# Interface swaps in a minibinder against a thioredoxin family protein

Target, a thioredoxin family protein: MSNKTQNTEIGVIIISGSCCIPGMAPFDEQAKRVVEQAVSETDVKVQVKVIPASTAYFGAIPKDVMAKIITEFNQSGRMPLPAVLINGKVVSYGVPKVEDVKTALLQTLDTKEIKEDAK

Starting binder, 77 residues: SPVSFRDFYRFVRNMYEGHLESPEGLRRALRELREIMRKMAEYIEENPDDPDYEEMLEVFASMREFYREVLEKLRRQ

Structure prediction before any mutation:
Amino acid sequence: MSNKTQNTEIGVIIISGSCCIPGMAPFDEQAKRVVEQAVSETDVKVQVKVIPASTAYFGAIPKDVMAKIITEFNQSGRMPLPAVLINGKVVSYGVPKVEDVKTALLQTLDTKEIKEDAK
Amino acid sequence: SPVSFRDFYRFVRNMYEGHLESPEGLRRALRELREIMRKMAEYIEENPDDPDYEEMLEVFASMREFYREVLEKLRRQ
């Protein structure tokens, strides 16, 4: 039985519309504050990165996530931004709730610990 | 399936459409479009054997035309 855990920092990505869409900056800021609060309340170590939607298509965003954002906006005009991802999994399209981010962080951490313990 | 270059072009046009009513918005759109075109050109250059290569070139030309439209609008301000 091994208690040794090598923490790989959990990655949080916020896909931002503020580059491009008037009035989006407050929502991006709110999403950042929600993530920061969730990090503080869970004491989970993360790296947070904000990526503009205008170039995220060419970035390290899962292709299916970008496809959903682009398709939904093109079809409906609805803006599914800011989008928040934790280790590549979507938490929200739009400003998340603190509890949803906390749950996602703890779930991601638990998955890593279960895999390490099973080895 | 993944979103095409053409769908991305449509996304960019739709996203910036609200910016094109003021000189500040037009200048921001021009700056962002230059970066987008740079990324597109880099991707095209790195993928010469992509089965969609011809479409990528057509879409890049369309994006350049959009850039010119924004520039012309700014000039008329």

The site combined a target loop (Cys20, Ile21, Pro22), an aromatic patch (Tyr57, Phe58) beside Ser54, and a helix bearing Ile70, Phe73 and Asn74. The binder's first helix spanned all three, while its second lay against target Ser54 and Phe58.

All structures were modelled, and the effects on binding were computed from them rather than measured. Each variant was compared with its parent, the best design up to that point.

## Variant 1: His19 to Asn

Swapping binder His19 to Asn left predicted binding unchanged. In helix 1, histidine had rested against target Cys20, Ile21 and Pro22, hydrogen-bonding to the backbone of the first two. Asparagine kept only the Cys20 bond, which apparently sufficed. The parent stayed.

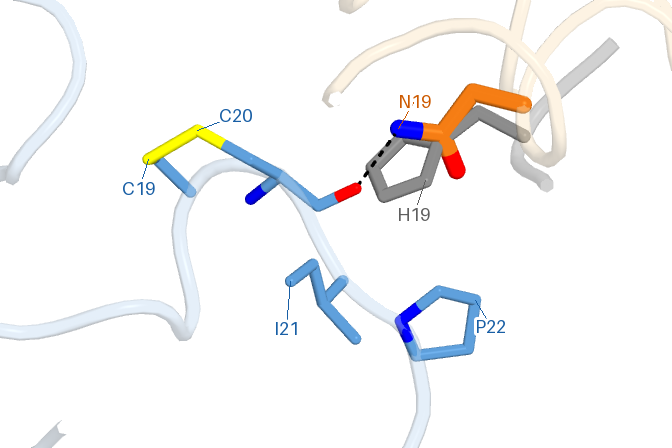
His19 to Asn, with the old side chain gray, the new one orange, and target Cys19, Cys20, Ile21 and Pro22 blue. In every panel, a dashed line is a polar contact in that particular model; some don't hold up in repeat predictions, and the text doesn't count them.

## Variant 2: Arg10 to Thr

Arg10 to Thr in helix 1 was computed to be neutral and was not kept. Both side chains touched target Asn74, suggesting that this contact needed neither arginine's length nor its charge.

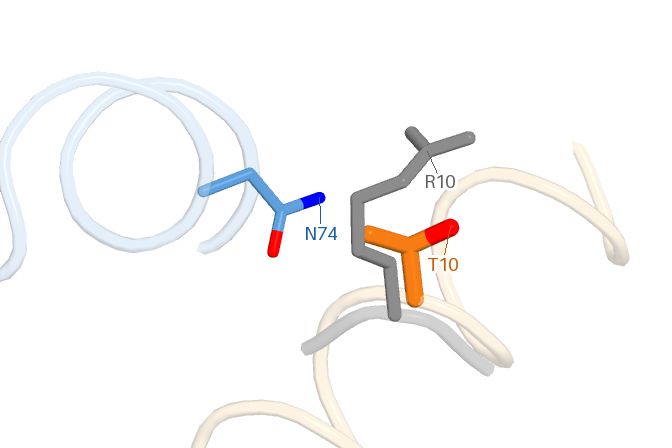
Arg10 to Thr beside target Asn74.

## Variant 3: Met15 to Phe

Met15 to Phe was predicted to destabilize the complex and was dropped. From helix 1, methionine had met target Cys20 and Ser54. The ring reached more of the Cys20 loop, plus target Phe73 and Met79, but left Ser54, and binder His19 lost its hold on Cys20. A rigid ring may have displaced neighbors that flexible methionine accommodated.

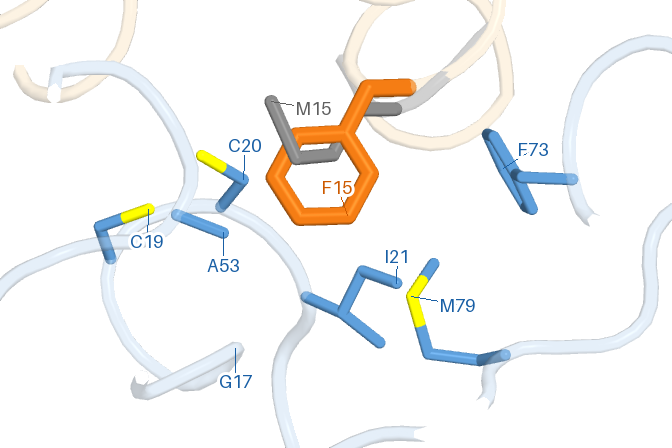
Met15 to Phe among target Cys20, Ile21, Phe73 and Met79.

## Variant 4: Phe8 to Tyr and Tyr16 to Leu

Together, Phe8 to Tyr and Tyr16 to Leu in helix 1 were expected to enhance affinity, and both entered the parent. Tyr8 preserved the ring contacts with target Tyr57 and Phe58 and added a hydrogen bond to the Ser54 backbone. Binder position 16 lost steady contact with target Cys20, as did binder Phe5 with Phe58. The new hydroxyl was a plausible cause, though neither swap was tested alone.

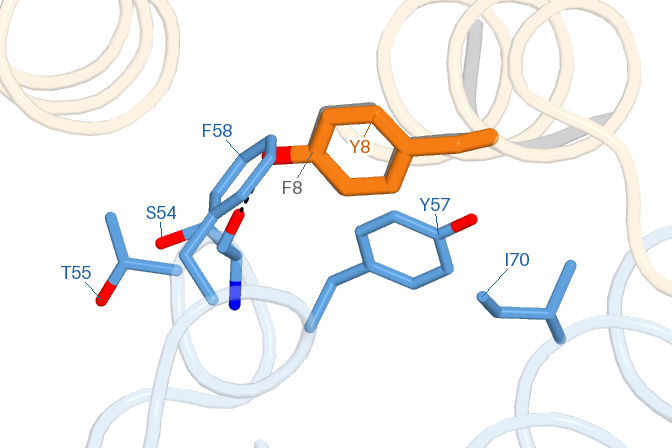
Phe8 to Tyr near target Ser54, Tyr57 and Phe58.

## Variant 5: Tyr8 to Thr

Predicted binding was sharply reduced by binder Tyr8 to Thr, so tyrosine stayed. Threonine still touched target Tyr57 but lost Phe58 and the Ser54 bond, probably being too short to bridge them. Binder Phe5 regained Phe58 without making up the loss.

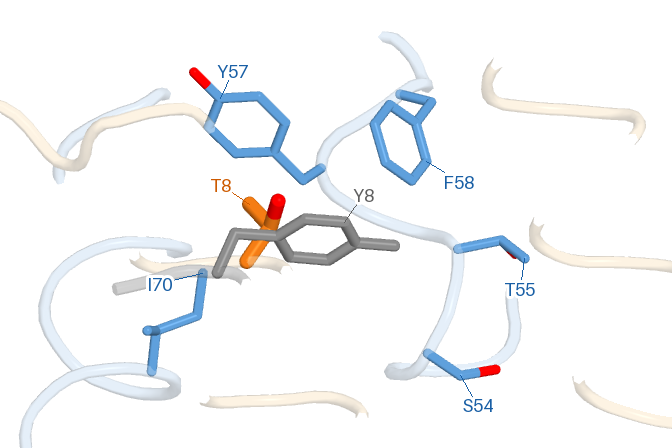
Tyr8 to Thr facing target Ser54, Tyr57 and Phe58.

## Variant 6: Asn14 to His

Asn14 to His in helix 1 was computed to be strongly unfavorable and was discarded. Histidine remained against target Phe73 but lacked asparagine's hydrogen bond to Asn74, and binder Met15 lost target Phe73 and Met79. The small amide seemed to supply a bonding geometry that the ring could not.

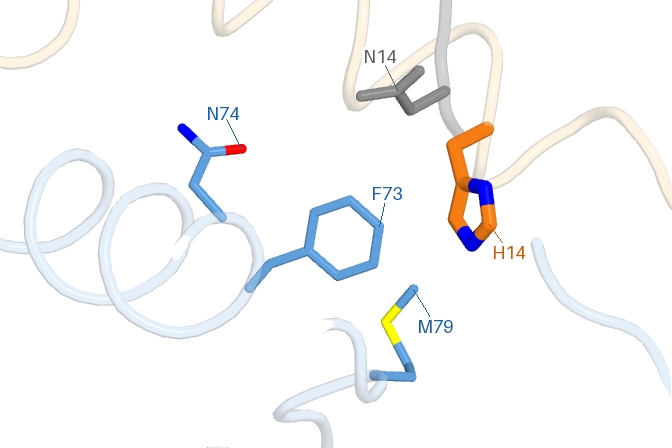
Asn14 to His beside target Phe73, Asn74 and Met79.

## Variant 7: His19 to Asn

On the current parent, binder His19 to Asn improved predicted binding and was carried forward. Histidine now only grazed target Cys19 and Cys20, whereas asparagine hydrogen-bonded to the Cys20 backbone. Binder Pro2 also gained target Ala67, while binder Phe11 lost Met79. Unlike in variant 1, histidine had little contact to give up, which may explain the difference.

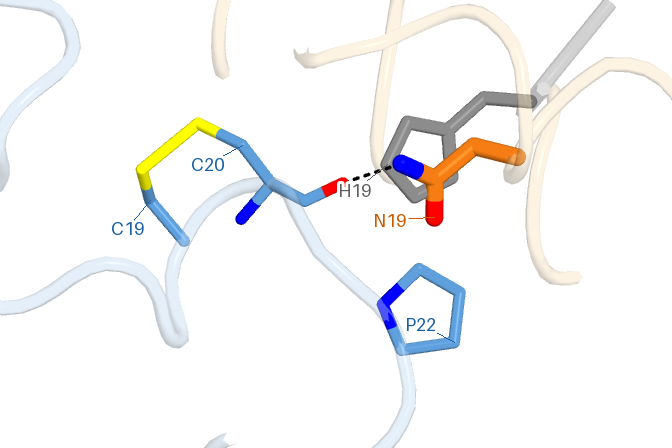
His19 to Asn near target Cys19, Cys20 and Pro22.

## Variant 8: Pro23 to Ala

No change in affinity was expected from Pro23 to Ala in helix 2. Neither residue engaged the target consistently, and the parent stood.

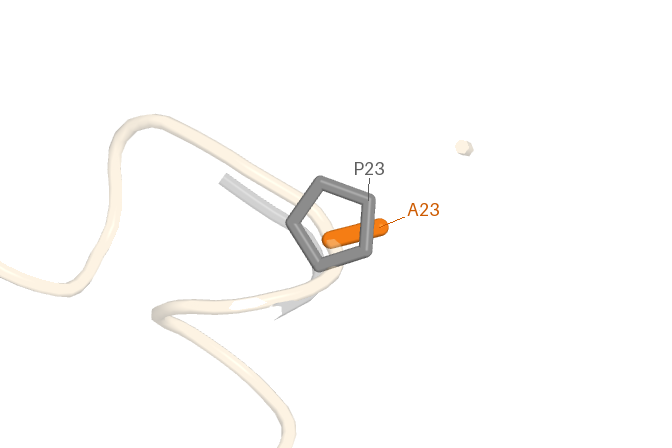
Pro23 to Ala, with no target residue near enough to draw.

## Variant 9: Glu32 to Tyr

Glu32 to Tyr in helix 2 was expected to reduce affinity and was set aside. Both residues touched target Cys19, but tyrosine traded glutamate's hydrogen bond to Ser54 for one to the Cys19 backbone. The Ser54 bond may have been worth more, although contacts also shifted elsewhere, with binder Met15 leaving target Phe73.

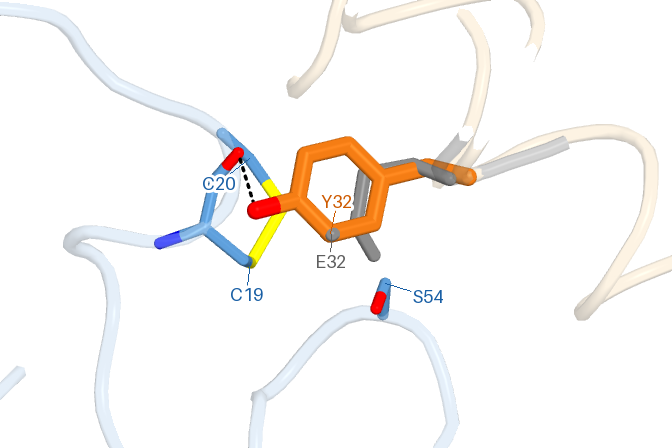
Glu32 to Tyr with target Cys19, Cys20 and Ser54.

## Variant 10: Asn14 to Trp

Binder Asn14 to Trp was predicted to destabilize the complex severely and was rejected. The indole spread over target Ile21, Phe73 and Met79, but target Asn74 lost its hydrogen bonds to both this position and the binder's Asp7 backbone. Extra hydrophobic contact apparently could not replace them.

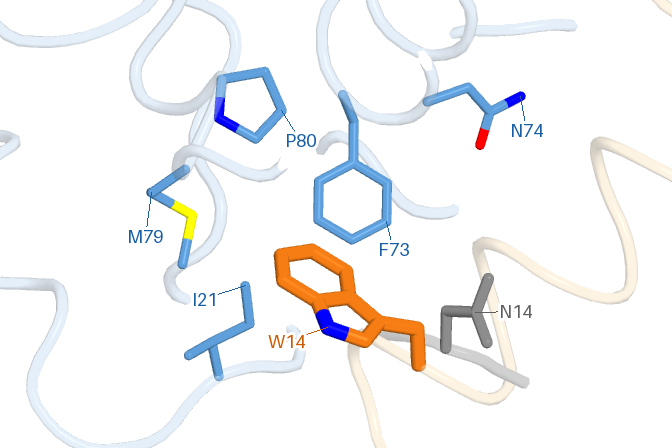
Asn14 to Trp among target Ile21, Phe73, Asn74 and Met79.

## Variant 11: Leu16 to Asn

With binder Leu16 to Asn, predicted binding was greatly reduced, and leucine was retained. In this parent it lay against target Cys20, which asparagine scarcely reached. Binder Pro2 also lost target Ala67. The fairly hydrophobic cysteine probably favored a nonpolar neighbor.

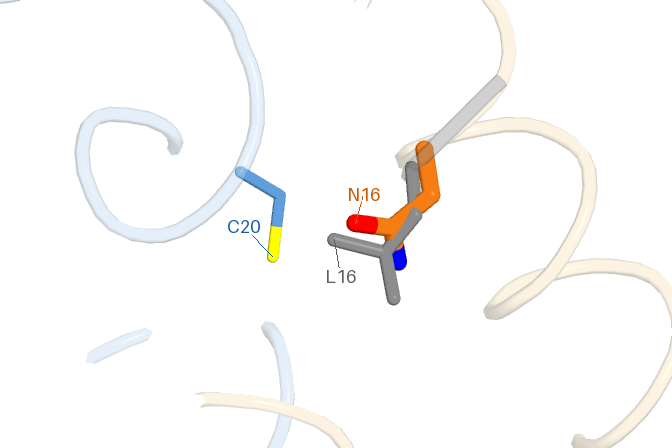
Leu16 to Asn next to target Cys20.

## Variant 12: Glu35 to Pro

Glu35 to Pro was computed to make little difference and was not adopted. Either residue only brushed target Thr55, and the binder's Val3 backbone gained a bond to Tyr57. Proline usually strains a helix, and the contacts did not explain why helix 2 tolerated it.

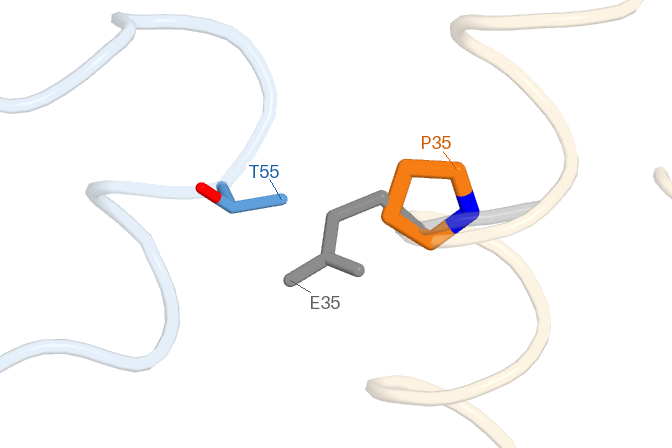
Glu35 to Pro near target Thr55.

## Variant 13: Tyr8 to Leu and Phe11 to Val

Combining Tyr8 to Leu with Phe11 to Val was computed to be highly unfavorable, and neither was kept. The binder could not be placed reliably, so its new contacts were unknown. In the parent, Tyr8 had engaged target Ser54, Tyr57 and Phe58, while binder Phe11 sat among Ala53, Ile69, Ile70 and Phe73. Shrinking both rings likely hollowed out helix 1's binding face, but their shares could not be separated.

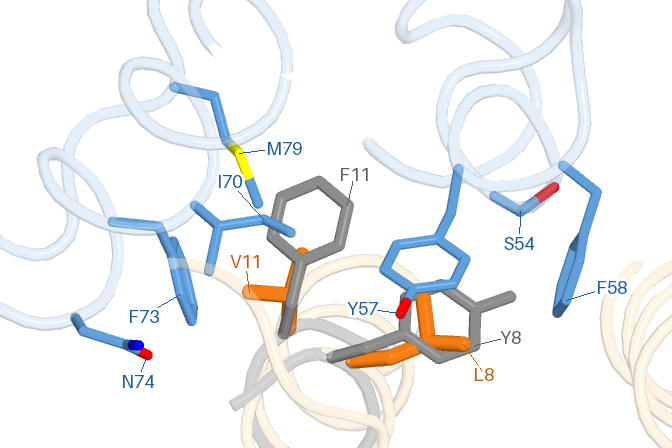
Tyr8 to Leu and Phe11 to Val with target Tyr57, Phe58, Ile70 and Phe73.

## Variant 14: Tyr43 to Phe

Predicted binding held steady after Tyr43 to Phe in helix 2, and the parent remained. Either ring met target Phe58, so the hydroxyl appeared dispensable.

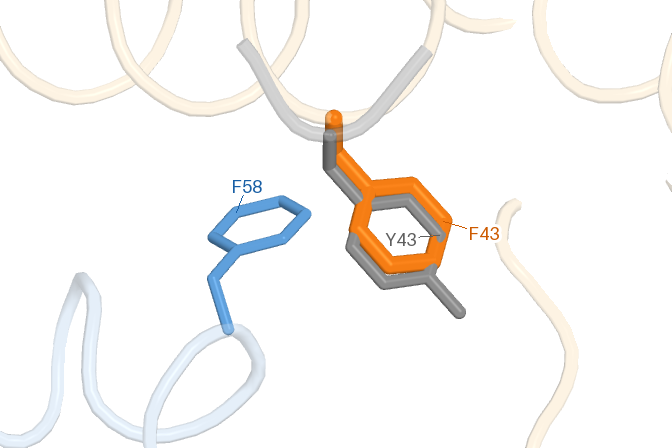
Tyr43 to Phe against target Phe58.

## Variant 15: Ile36 to Val and Tyr43 to His

Ile36 to Val with Tyr43 to His was expected to leave affinity about the same and was not pursued. Valine still reached target Ser54, and histidine Phe58, suggesting that this part of helix 2 accepted smaller side chains.

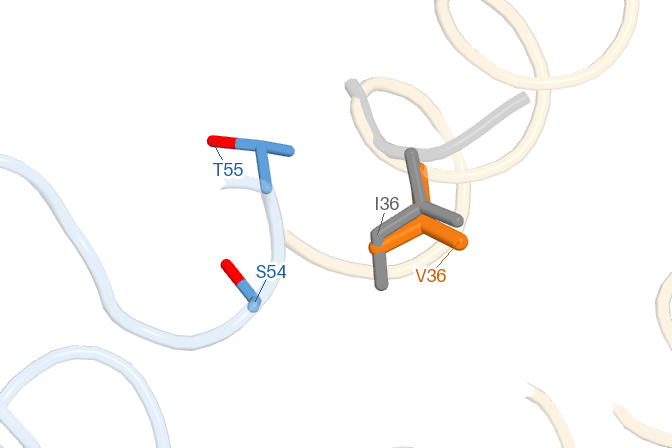
Ile36 to Val near target Ser54 and Thr55.

## Variant 16: Phe5 to His

Phe5 to His, early in helix 1, was predicted to stabilize the complex and gave the new parent. Histidine kept the ring contact with target Tyr57 and added a hydrogen bond to it, which phenylalanine's side chain cannot form. That bond plausibly helped, though binder Met56 in helix 3 also gained target Phe58, and binder Pro2 left Ala67.

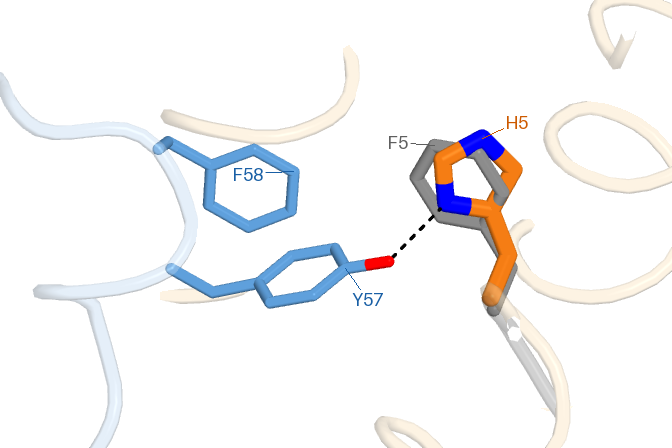
Phe5 to His beside target Tyr57 and Phe58.

## Variant 17: Asn19 to Ser

Binder Asn19 to Ser was computed to be neutral, so asparagine stayed. Serine made the same bond to the target's Cys20 backbone, implying that either small polar residue could serve. Binder Arg10 lost target Asn74 at no evident cost.

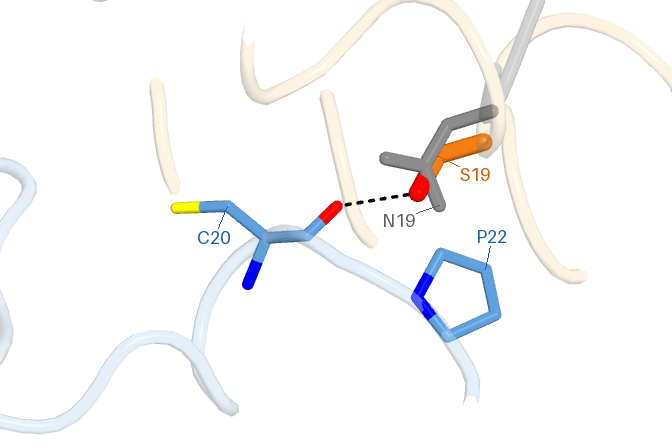
Asn19 to Ser near target Cys20 and Pro22.

## Variant 18: Val3 to Ala and Arg28 to Lys

Val3 to Ala plus Arg28 to Lys left predicted binding unchanged, and neither was carried on. In the binder's opening loop, alanine retained target Ala67 and Ile70 and added a backbone bond to Tyr57. In helix 2, lysine settled against target Cys19, which arginine had only skimmed, and bonded to the Ser18 backbone. The contacts did not explain the lack of gain.

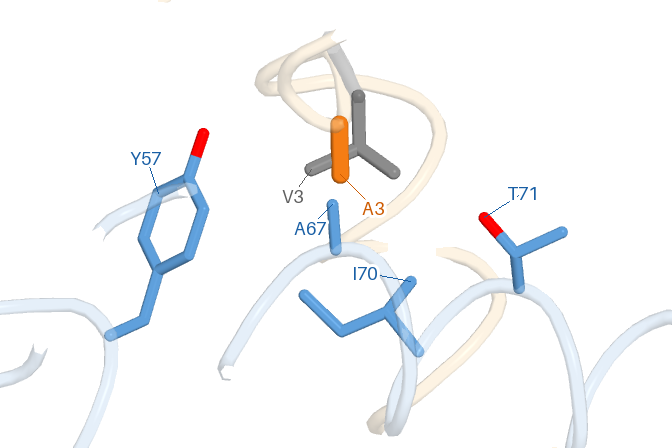
Val3 to Ala with target Tyr57, Ala67 and Ile70.

## Variant 19: His5 to Phe and Asn14 to Tyr

The binder swaps His5 to Phe and Asn14 to Tyr were expected to reduce affinity markedly and were dropped. Phe5 touched target Phe58 but gave up the Tyr57 bond. Tyr14 met target Phe73 and Met79 without bonding to Asn74, which also lost binder Asp7 and Arg10. Both swaps probably contributed, given the earlier results at these positions.

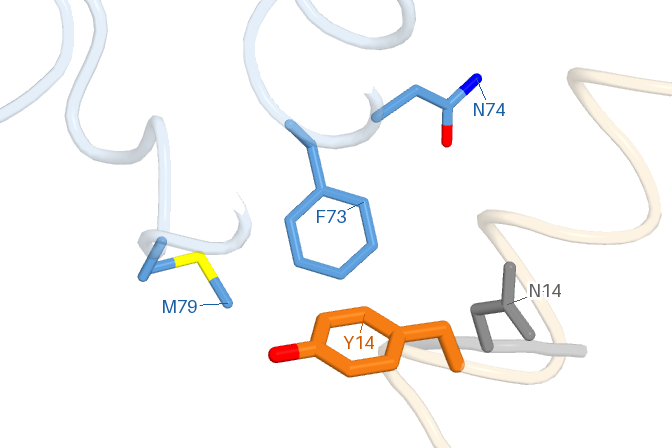
Asn14 to Tyr beside target Phe73, Asn74 and Met79.

## Phe5 to His, Phe8 to Tyr, Tyr16 to Leu and His19 to Asn together

Variant 16, carrying these four swaps, was the best design overall, with predicted binding greatly improved over the start.

Final binder: SPVSHRDYYRFVRNMLEGNLESPEGLRRALRELREIMRKMAEYIEENPDDPDYEEMLEVFASMREFYREVLEKLRRQ

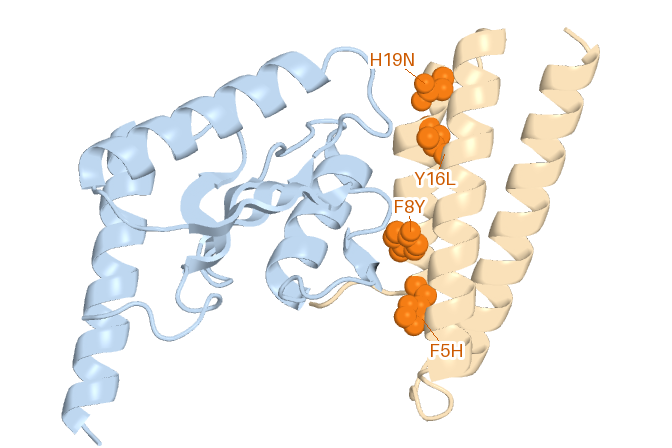
The final complex, with the target pale blue, the binder pale orange and the side chains that differ from the start as orange spheres.

The predictions favored an aromatic center on binder helix 1, with Tyr8 bridging target Ser54, Tyr57 and Phe58, and binder Phe11 against Ile70 and Phe73. Around it they favored compact hydrogen-bonding side chains: His5 for target Tyr57, Asn14 for target Asn74, and Asn or Ser at 19 for the target's Cys20 backbone. Near that cysteine, the binder fared better with flexible Met15, nonpolar Leu16, and Glu32 bonded to target Ser54. Binder positions 3, 10, 23, 28, 35, 36 and 43 tolerated the swaps tried.

The predictions disfavored shrinking the aromatic center, putting Asn at 16, and placing rings at 15, 32 and especially 14, where every ring tried cost the hydrogen bond to target Asn74.